Q: The target is a Flavobacterium RelE/ParE family toxin: MRKLEFSERSLKEIRNTVDYLKVKWSERISDNFLKELKRNIDLIQINPELFPISEFEGLRKCVVSKQTSVFFIIKNNIVYIVSVFDTRQNPNKIKELKL

The starting binder is a nanobody: EVQLLESGGGEVQPGGSLRLSCAASGFSFQLYSMSWYRQAPGKQREWVSTIAFYGSTSYAESVKGRFTISRDNAKNTLYLQMSSLRAEDTAVYYCAKSKVFLGDFSPDNFEYWGQGTLVTVKP

In silico complex, binder last:
Amino acid sequence: MRKLEFSERSLKEIRNTVDYLKVKWSERISDNFLKELKRNIDLIQINPELFPISEFEGLRKCVVSKQTSVFFIIKNNIVYIVSVFDTRQNPNKIKELKL
Amino acid sequence: EVQLLESGGGEVQPGGSLRLSCAASGFSFQLYSMSWYRQAPGKQREWVSTIAFYGSTSYAESVKGRFTISRDNAKNTLYLQMSSLRAEDTAVYYCAKSKVFLGDFSPDNFEYWGQGTLVTVKP
Repeated sequence: MRKLEFSERSLKEIRNTVDYLKVKWSERISDNFLKELKRNIDLIQINPELFPISEFEGLRKCVVSKQTSVFFIIKNNIVYIVSVFDTRQNPNKIKELKL
Repeated sequence: EVQLLESGGGEVQPGGSLRLSCAASGFSFQLYSMSWYRQAPGKQREWVSTIAFYGSTSYAESVKGRFTISRDNAKNTLYLQMSSLRAEDTAVYYCAKSKVFLGDFSPDNFEYWGQGTLVTVKP
């Protein structure tokens, strides 16, 4: 099993999404986001090569839900989480993804 | 394996400030939520503050506005900045790690308490 690492960007994105969902929706919705995220991060860690290369060169994509996707790369023995993108927060920021 | 090493305690006058540190090793620090707890003589250990792996913070009502929790993932270090200290803040302060990676604020899910660091606020 490869090691997991999160970029500062991805941690900030998770925080912003959690905060948004708590304020605009509910704590239950926010808890469900974290639960689904954890489940999909576990799948990525187990078998990251099953996830397709995305339109962003060099990044693999895991679709968590209609609103949420995880972008990551595989480096040696590390799965590096580059972005946790949720369209409810900032639909235009996907263009800023880079390695 | 897992180590949590608290430091920064000492004696202070009422109204004083201290900064506690917790050096963490033996686990992937950034993946875990971290907490501070404290135990005064003759009292049960009580929760003080938590910082989630994603950076959001929560505080016990008794310390809100006076204490600030923070973390430095590059240094694997948890901090507690304490200000406006009072006699009731006298306790041994413990650093704690969440039981599960990517866990949230649930206070019952913390483990691996270190040796603690004593904070004494003199009358």

How does it sit?

A: With each chain numbered sequentially, the binder's Q30 and L31 (CDR1) meet a target strand, while its F53 and Y54 (CDR2) and F101 and L102 (CDR3) lie mainly against helices. All structures and binding effects here are computed predictions, not measurements.

Q: Binder Q30 hydrogen-bonds to the backbone of target F6, and F101 rests on target K38 and D42. Is Q30E with F101P bad news for binding?

A: Yes, predicted binding suffers, and no reliable pose emerges. Losing the aromatic ring may contribute.

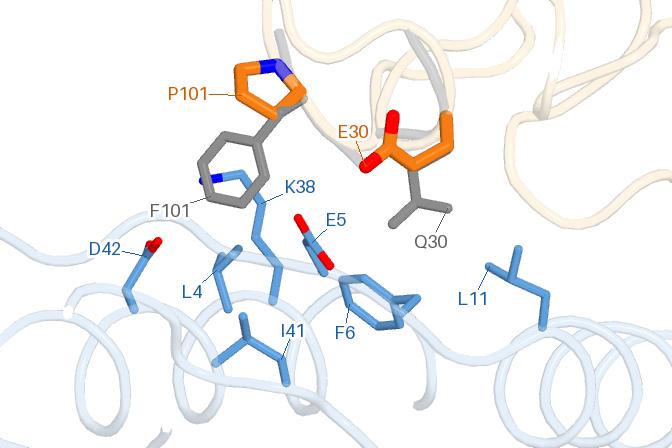
Q30E and F101P overlaid on the earlier pose near target F6, K38 and D42, with old side chains gray, new ones orange and target residues blue. Here and below, any dashes link polar atoms that lie close in one sampled model; only those that persist from model to model count as bonds in the text.

Q: Binder S58 and N109 make no lasting contact. What consequence does S58K with N109D have?

A: Predicted binding strengthens, making this the working design. Binder F101 gains a backbone hydrogen bond to target K38. But D109 stays unengaged and K58 nears the like-charged target K22, so their own contacts don't explain the gain.

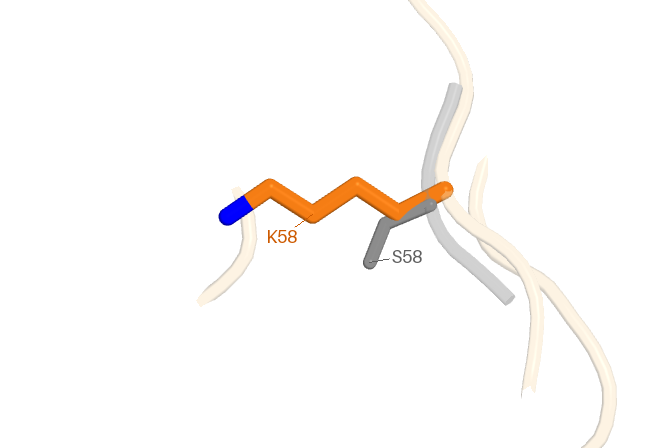
S58K, with no target residue close enough to draw.

Q: Binder Q30 touches target F6, and L31 touches target L4 and F6. Is Q30F with L31M an improvement or a regression?

A: A large predicted regression, without a dependable pose. Phenylalanine cannot supply glutamine's side-chain hydrogen bond, which may matter.

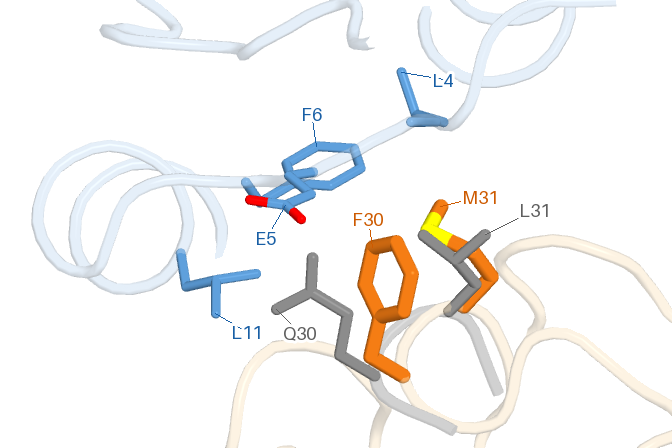
Q30F and L31M beside target L4 and F6.

Q: Would L31Y with V100D mature affinity? Binder L31 lies on the strand, and V100 grazes target K38.

A: No, predicted affinity erodes sharply, and the placement is uncertain. Tyrosine may crowd the strand, or aspartate may unsettle CDR3.

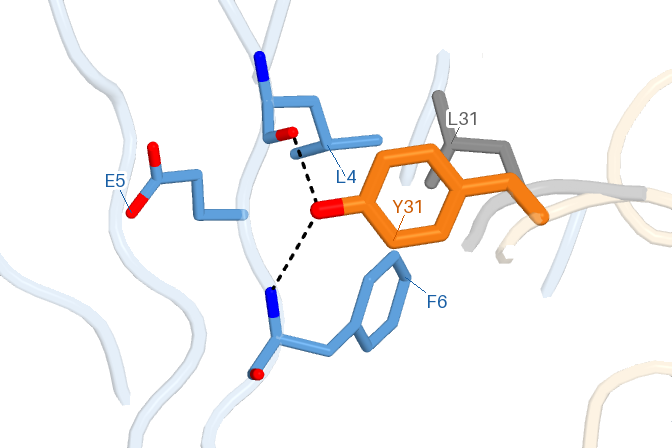
L31Y beside target L4, E5 and F6.

Q: Binder G55 and S56 brush target R15, and S56 also brushes target D19. Does G55W with S56Q spell trouble?

A: Yes, modelled binding suffers badly, with no convincing pose. Tryptophan may not fit where the loop had tiny, flexible glycine.

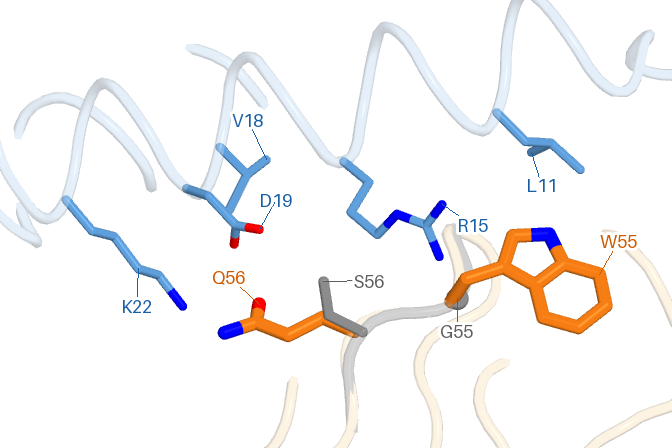
G55W and S56Q overlaid on the earlier pose near target R15 and D19.

Q: Binder Q30 holds target F6, while F101 now touches target L4, K38 and I41. What follows from Q30R with F101P?

A: Much weaker predicted binding. R30 forms a salt bridge with target E8, as K58 does with target E27, but P101 only skims target K38 and L31 leaves target L4. The charge pairs apparently cannot replace the lost packing and hydrogen bonds.

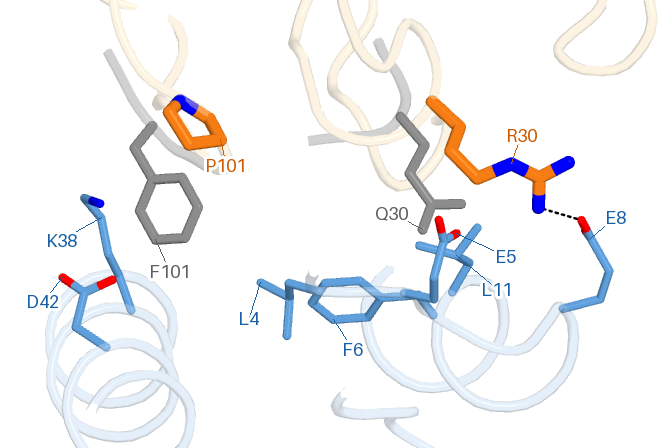
Q30R and F101P near target F6, E8 and K38.

Q: Binder F101 and L102 share target K38 and I41, and L102 also reaches target F6. Is F101Y with L102I a step forward or back?

A: Forward, by prediction, and both mutations join the working design. Y101 hydrogen-bonds to target D42, and I102 adds target L37. The new hydroxyl, the fuller nonpolar fit or both could be responsible.

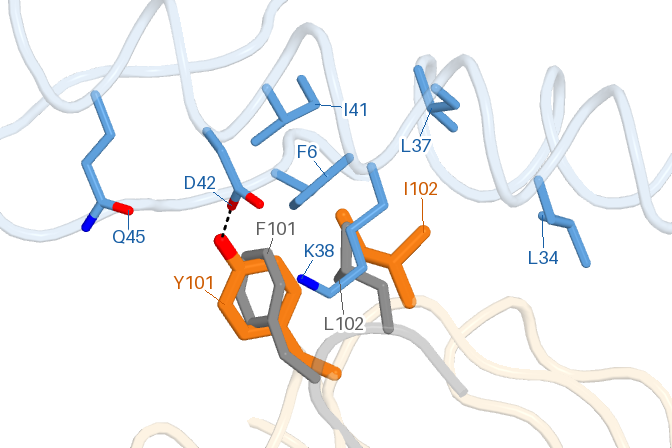
F101Y and L102I near target L37, K38 and D42.

Q: Binder F53 covers target L11, I14 and L34, and G55 grazes target R15. Is F53V with G55L affinity-maturing?

A: No, computed affinity falls steeply, leaving no trustworthy pose. Valine may be too short for that hydrophobic patch, and leucine may strain the loop.

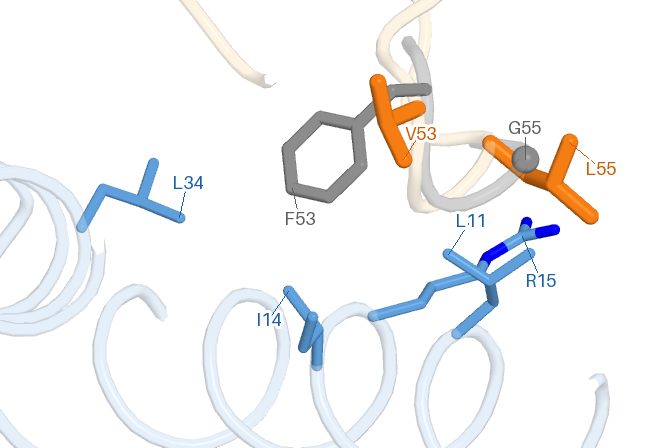
F53V and G55L near target L11, I14, R15 and L34.

Q: Binder Q30 and Y101 hydrogen-bond to target F6 and D42, respectively. Is Q30R with Y101P bad news?

A: Yes, predicted binding suffers greatly. The pose is unresolved, but proline has neither tyrosine's ring nor its hydroxyl, a plausible cost.

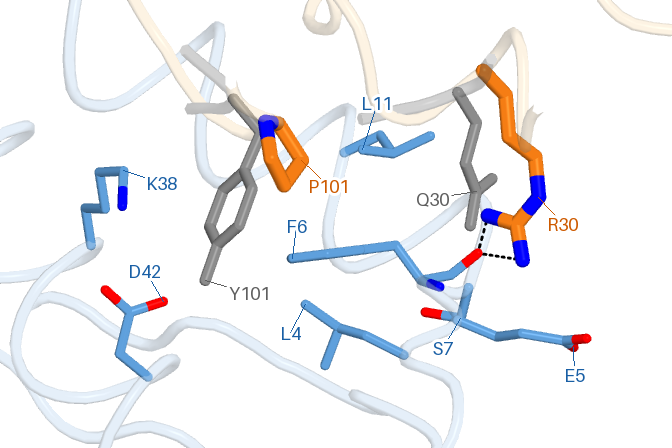
Q30R and Y101P near target F6, K38 and D42.

Q: Binder S56 now hydrogen-bonds to target R15, and I102 nestles among target F6, L37, K38 and I41. What does S56E with I102Q do?

A: Predicted binding becomes far weaker, with no settled pose. A polar amide probably suits that greasy pocket poorly, though the glutamate could also hurt.

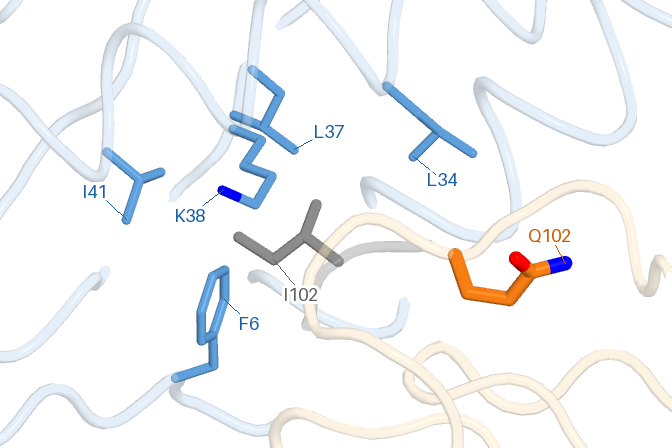
I102Q overlaid on the earlier pose near target F6, L37 and I41.

Q: With binder Q30 on target F6 and I102 in that pocket, is Q30D with I102L better or worse?

A: Far worse, as modelled. D30 loses steady contact, L102 keeps only target F6 and K38, and binder D104 loses a salt bridge to target K22. Aspartate's short side chain cannot donate a hydrogen bond, which may loosen the strand contact.

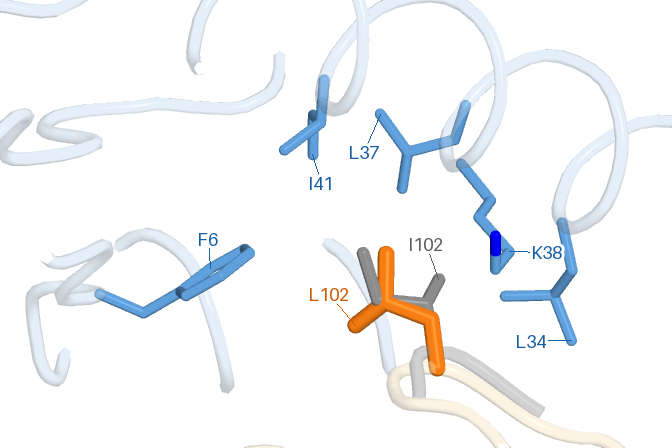
I102L near target F6, L37, K38 and I41.

Q: Binder K58 sits near target K22, and I102 fills the pocket. Would K58N with I102V raise affinity?

A: No, predicted affinity drops heavily. N58 has no stable partner, and V102 merely grazes target L34. Shrinking the pocket residue probably outweighs any relief from repulsion.

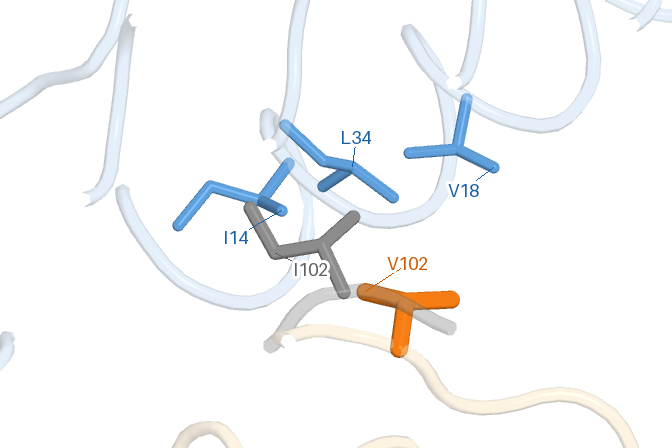
I102V near target I14, V18 and L34, with the old binder overlaid on the new pose.

Q: Binder S56 bonds to target R15, and G103 skims target L34. Does S56D with G103F hurt?

A: Yes, severely, in the prediction. D56 leans on target R15 but nears the negative target D19, F103 finds no steady partner, and I102 loses target L37. Replacing glycine may distort CDR3.

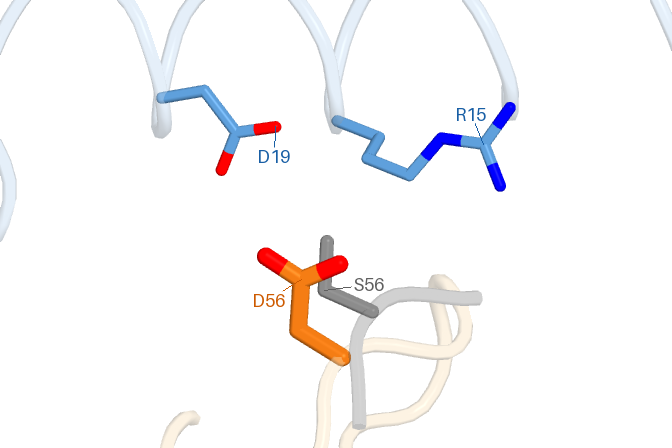
S56D beside target R15 and D19.

Q: Binder I102 contacts target F6, L37, K38 and I41. What is the effect of I102M alone?

A: Predicted binding becomes stronger, and the working design takes M102. It touches the same residues, so its longer, flexible chain may simply fit them better. Binder Y54 also regains target L34, and S56 hydrogen-bonds to target D19.

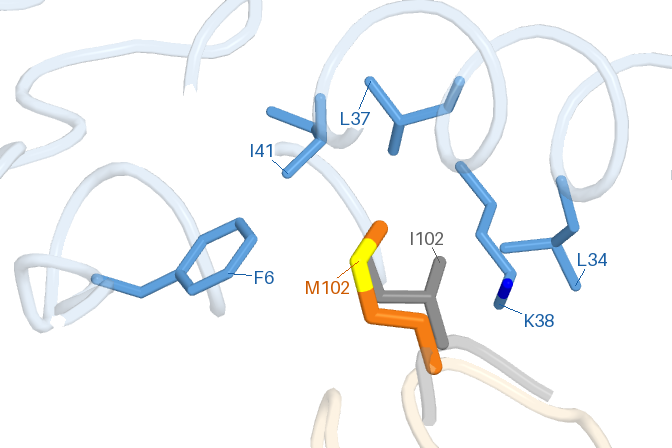
I102M among target F6, L37, K38 and I41.

Q: Given that bond to target D19, is the binder mutation S56W an improvement or a regression?

A: A predicted regression. W56 rests on target K22 instead, and binder F53 loses target I14. The bulky ring seems to cost a hydrogen bond and shift CDR2.

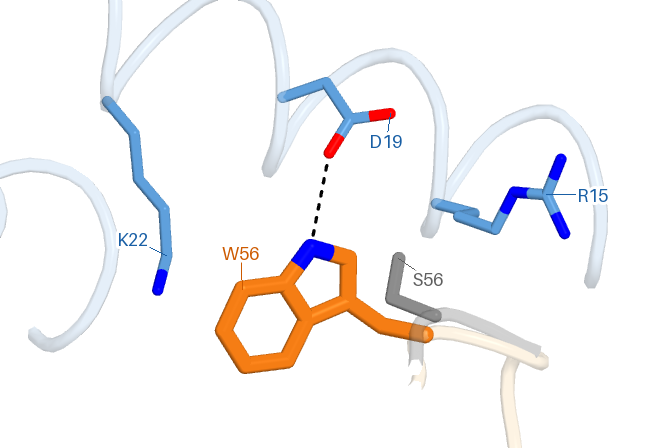
S56W near target R15, D19 and K22.

Q: Binder L31 touches target L4 and F6, while D104 lies near the like-charged target D31. Would L31F with D104L mature affinity?

A: No, expected affinity erodes markedly. F31 adds target E5 and L104 meets target L34, but Q30 stops packing against target F6. The ring may displace its neighbour, though the contacts hardly explain so large a loss.

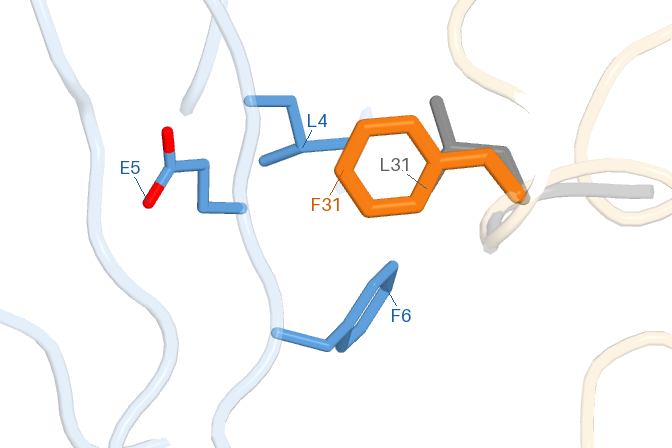
L31F beside target L4, E5 and F6.

Q: Binder Y54 spans target I14, R15, V18 and L34, and S56 bonds to target D19. Is Y54H with S56R bad news?

A: Yes, predicted binding suffers heavily. R56 forms a salt bridge with target D19 and packs along the helix, but nears the positive target K22. H54 keeps only target I14 and R15, so lost hydrophobic coverage is a likely cause.

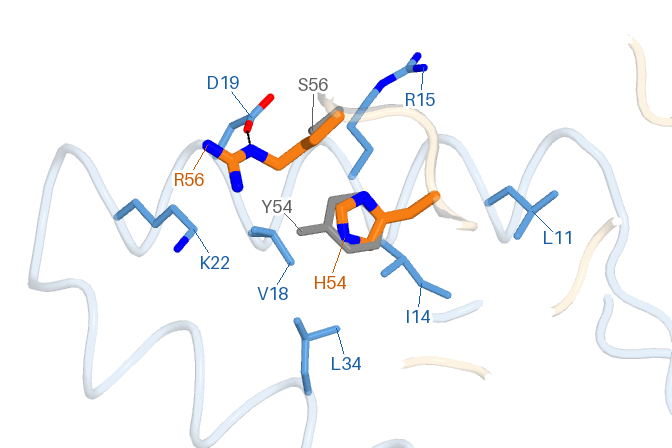
Y54H and S56R near target I14, R15, V18, D19 and K22.

Q: Binder S56 and Y101 hydrogen-bond to target D19 and D42, respectively. What comes of S56D with Y101R?

A: Predicted binding is about unchanged, so the working design stays. D56 pairs with target R15 but sits near the negative target D19. R101 forms a salt bridge with target D42 and hydrogen-bonds to target Q45, giving up tyrosine's packing. Gains and losses may cancel.

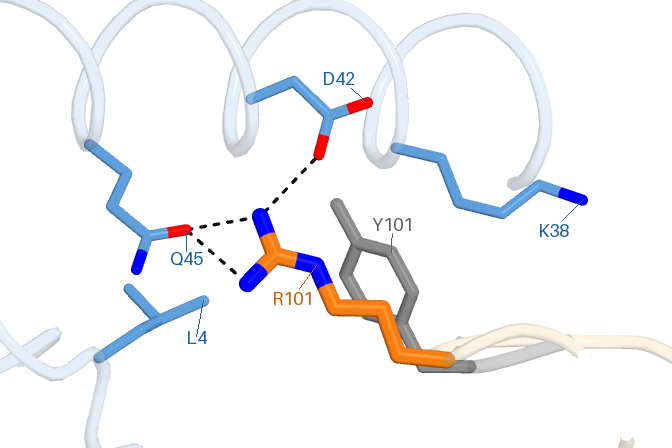
Y101R near target L4, K38, D42 and Q45.

Q: Binder F53 and Y54 cover the patch around target I14 and L34. Is F53N with Y54R an advance or a setback?

A: A major predicted setback. The pose changes, with N53 scarcely reaching target K38 and R54 near that same positive residue. The aromatic pair probably anchored CDR2.

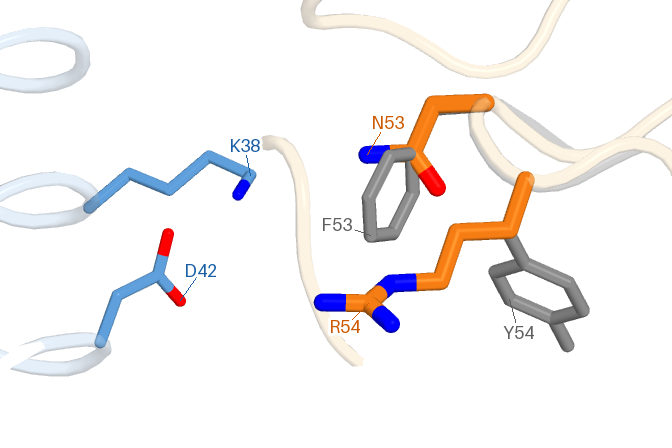
F53N and Y54R near target K38 and D42, with the old binder overlaid on the new pose.

Q: Which variant ranks highest overall?

A: The one carrying S58K, F101Y, L102M and N109D: EVQLLESGGGEVQPGGSLRLSCAASGFSFQLYSMSWYRQAPGKQREWVSTIAFYGSTKYAESVKGRFTISRDNAKNTLYLQMSSLRAEDTAVYYCAKSKVYMGDFSPDDFEYWGQGTLVTVKP

It is predicted to bind far better than the start, with a confidently modelled interface.

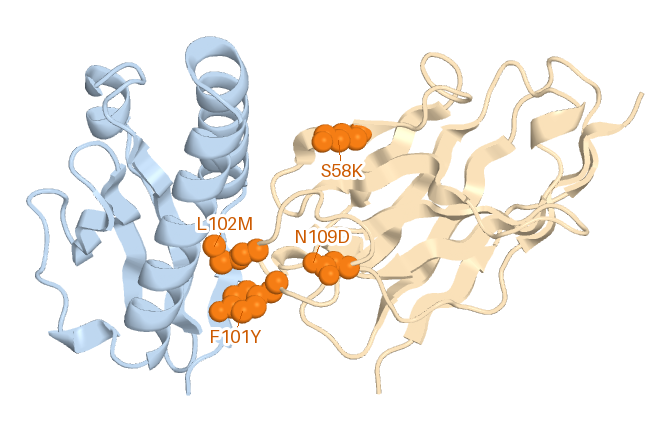
The final complex, with the target pale blue, the binder pale orange and side chains that differ from the start as orange spheres.

Q: What does this target want from a binder?

A: The predictions favor hydrophobic packing edged by hydrogen bonds. Binder Q30 and L31 hold the strand with an amide and a compact nonpolar chain, while aromatic F53 and Y54 cover the helical patch. Position 102 wants a hydrophobic chain reaching target F6, L37, K38 and I41, with methionine ahead of isoleucine. Tyrosine at 101 both packs and bonds to target D42, though arginine keeps pace when paired with S56D. Small, polar serine suits position 56.

The predictions disfavor tryptophan at 56. Less certainly, because these mutations come in pairs, they argue against replacing binder Q30, F53 or Y54, aromatics at 31, bulk at G55 or G103, proline at 101, and short or polar residues at 102. New salt bridges do not reliably repay lost packing.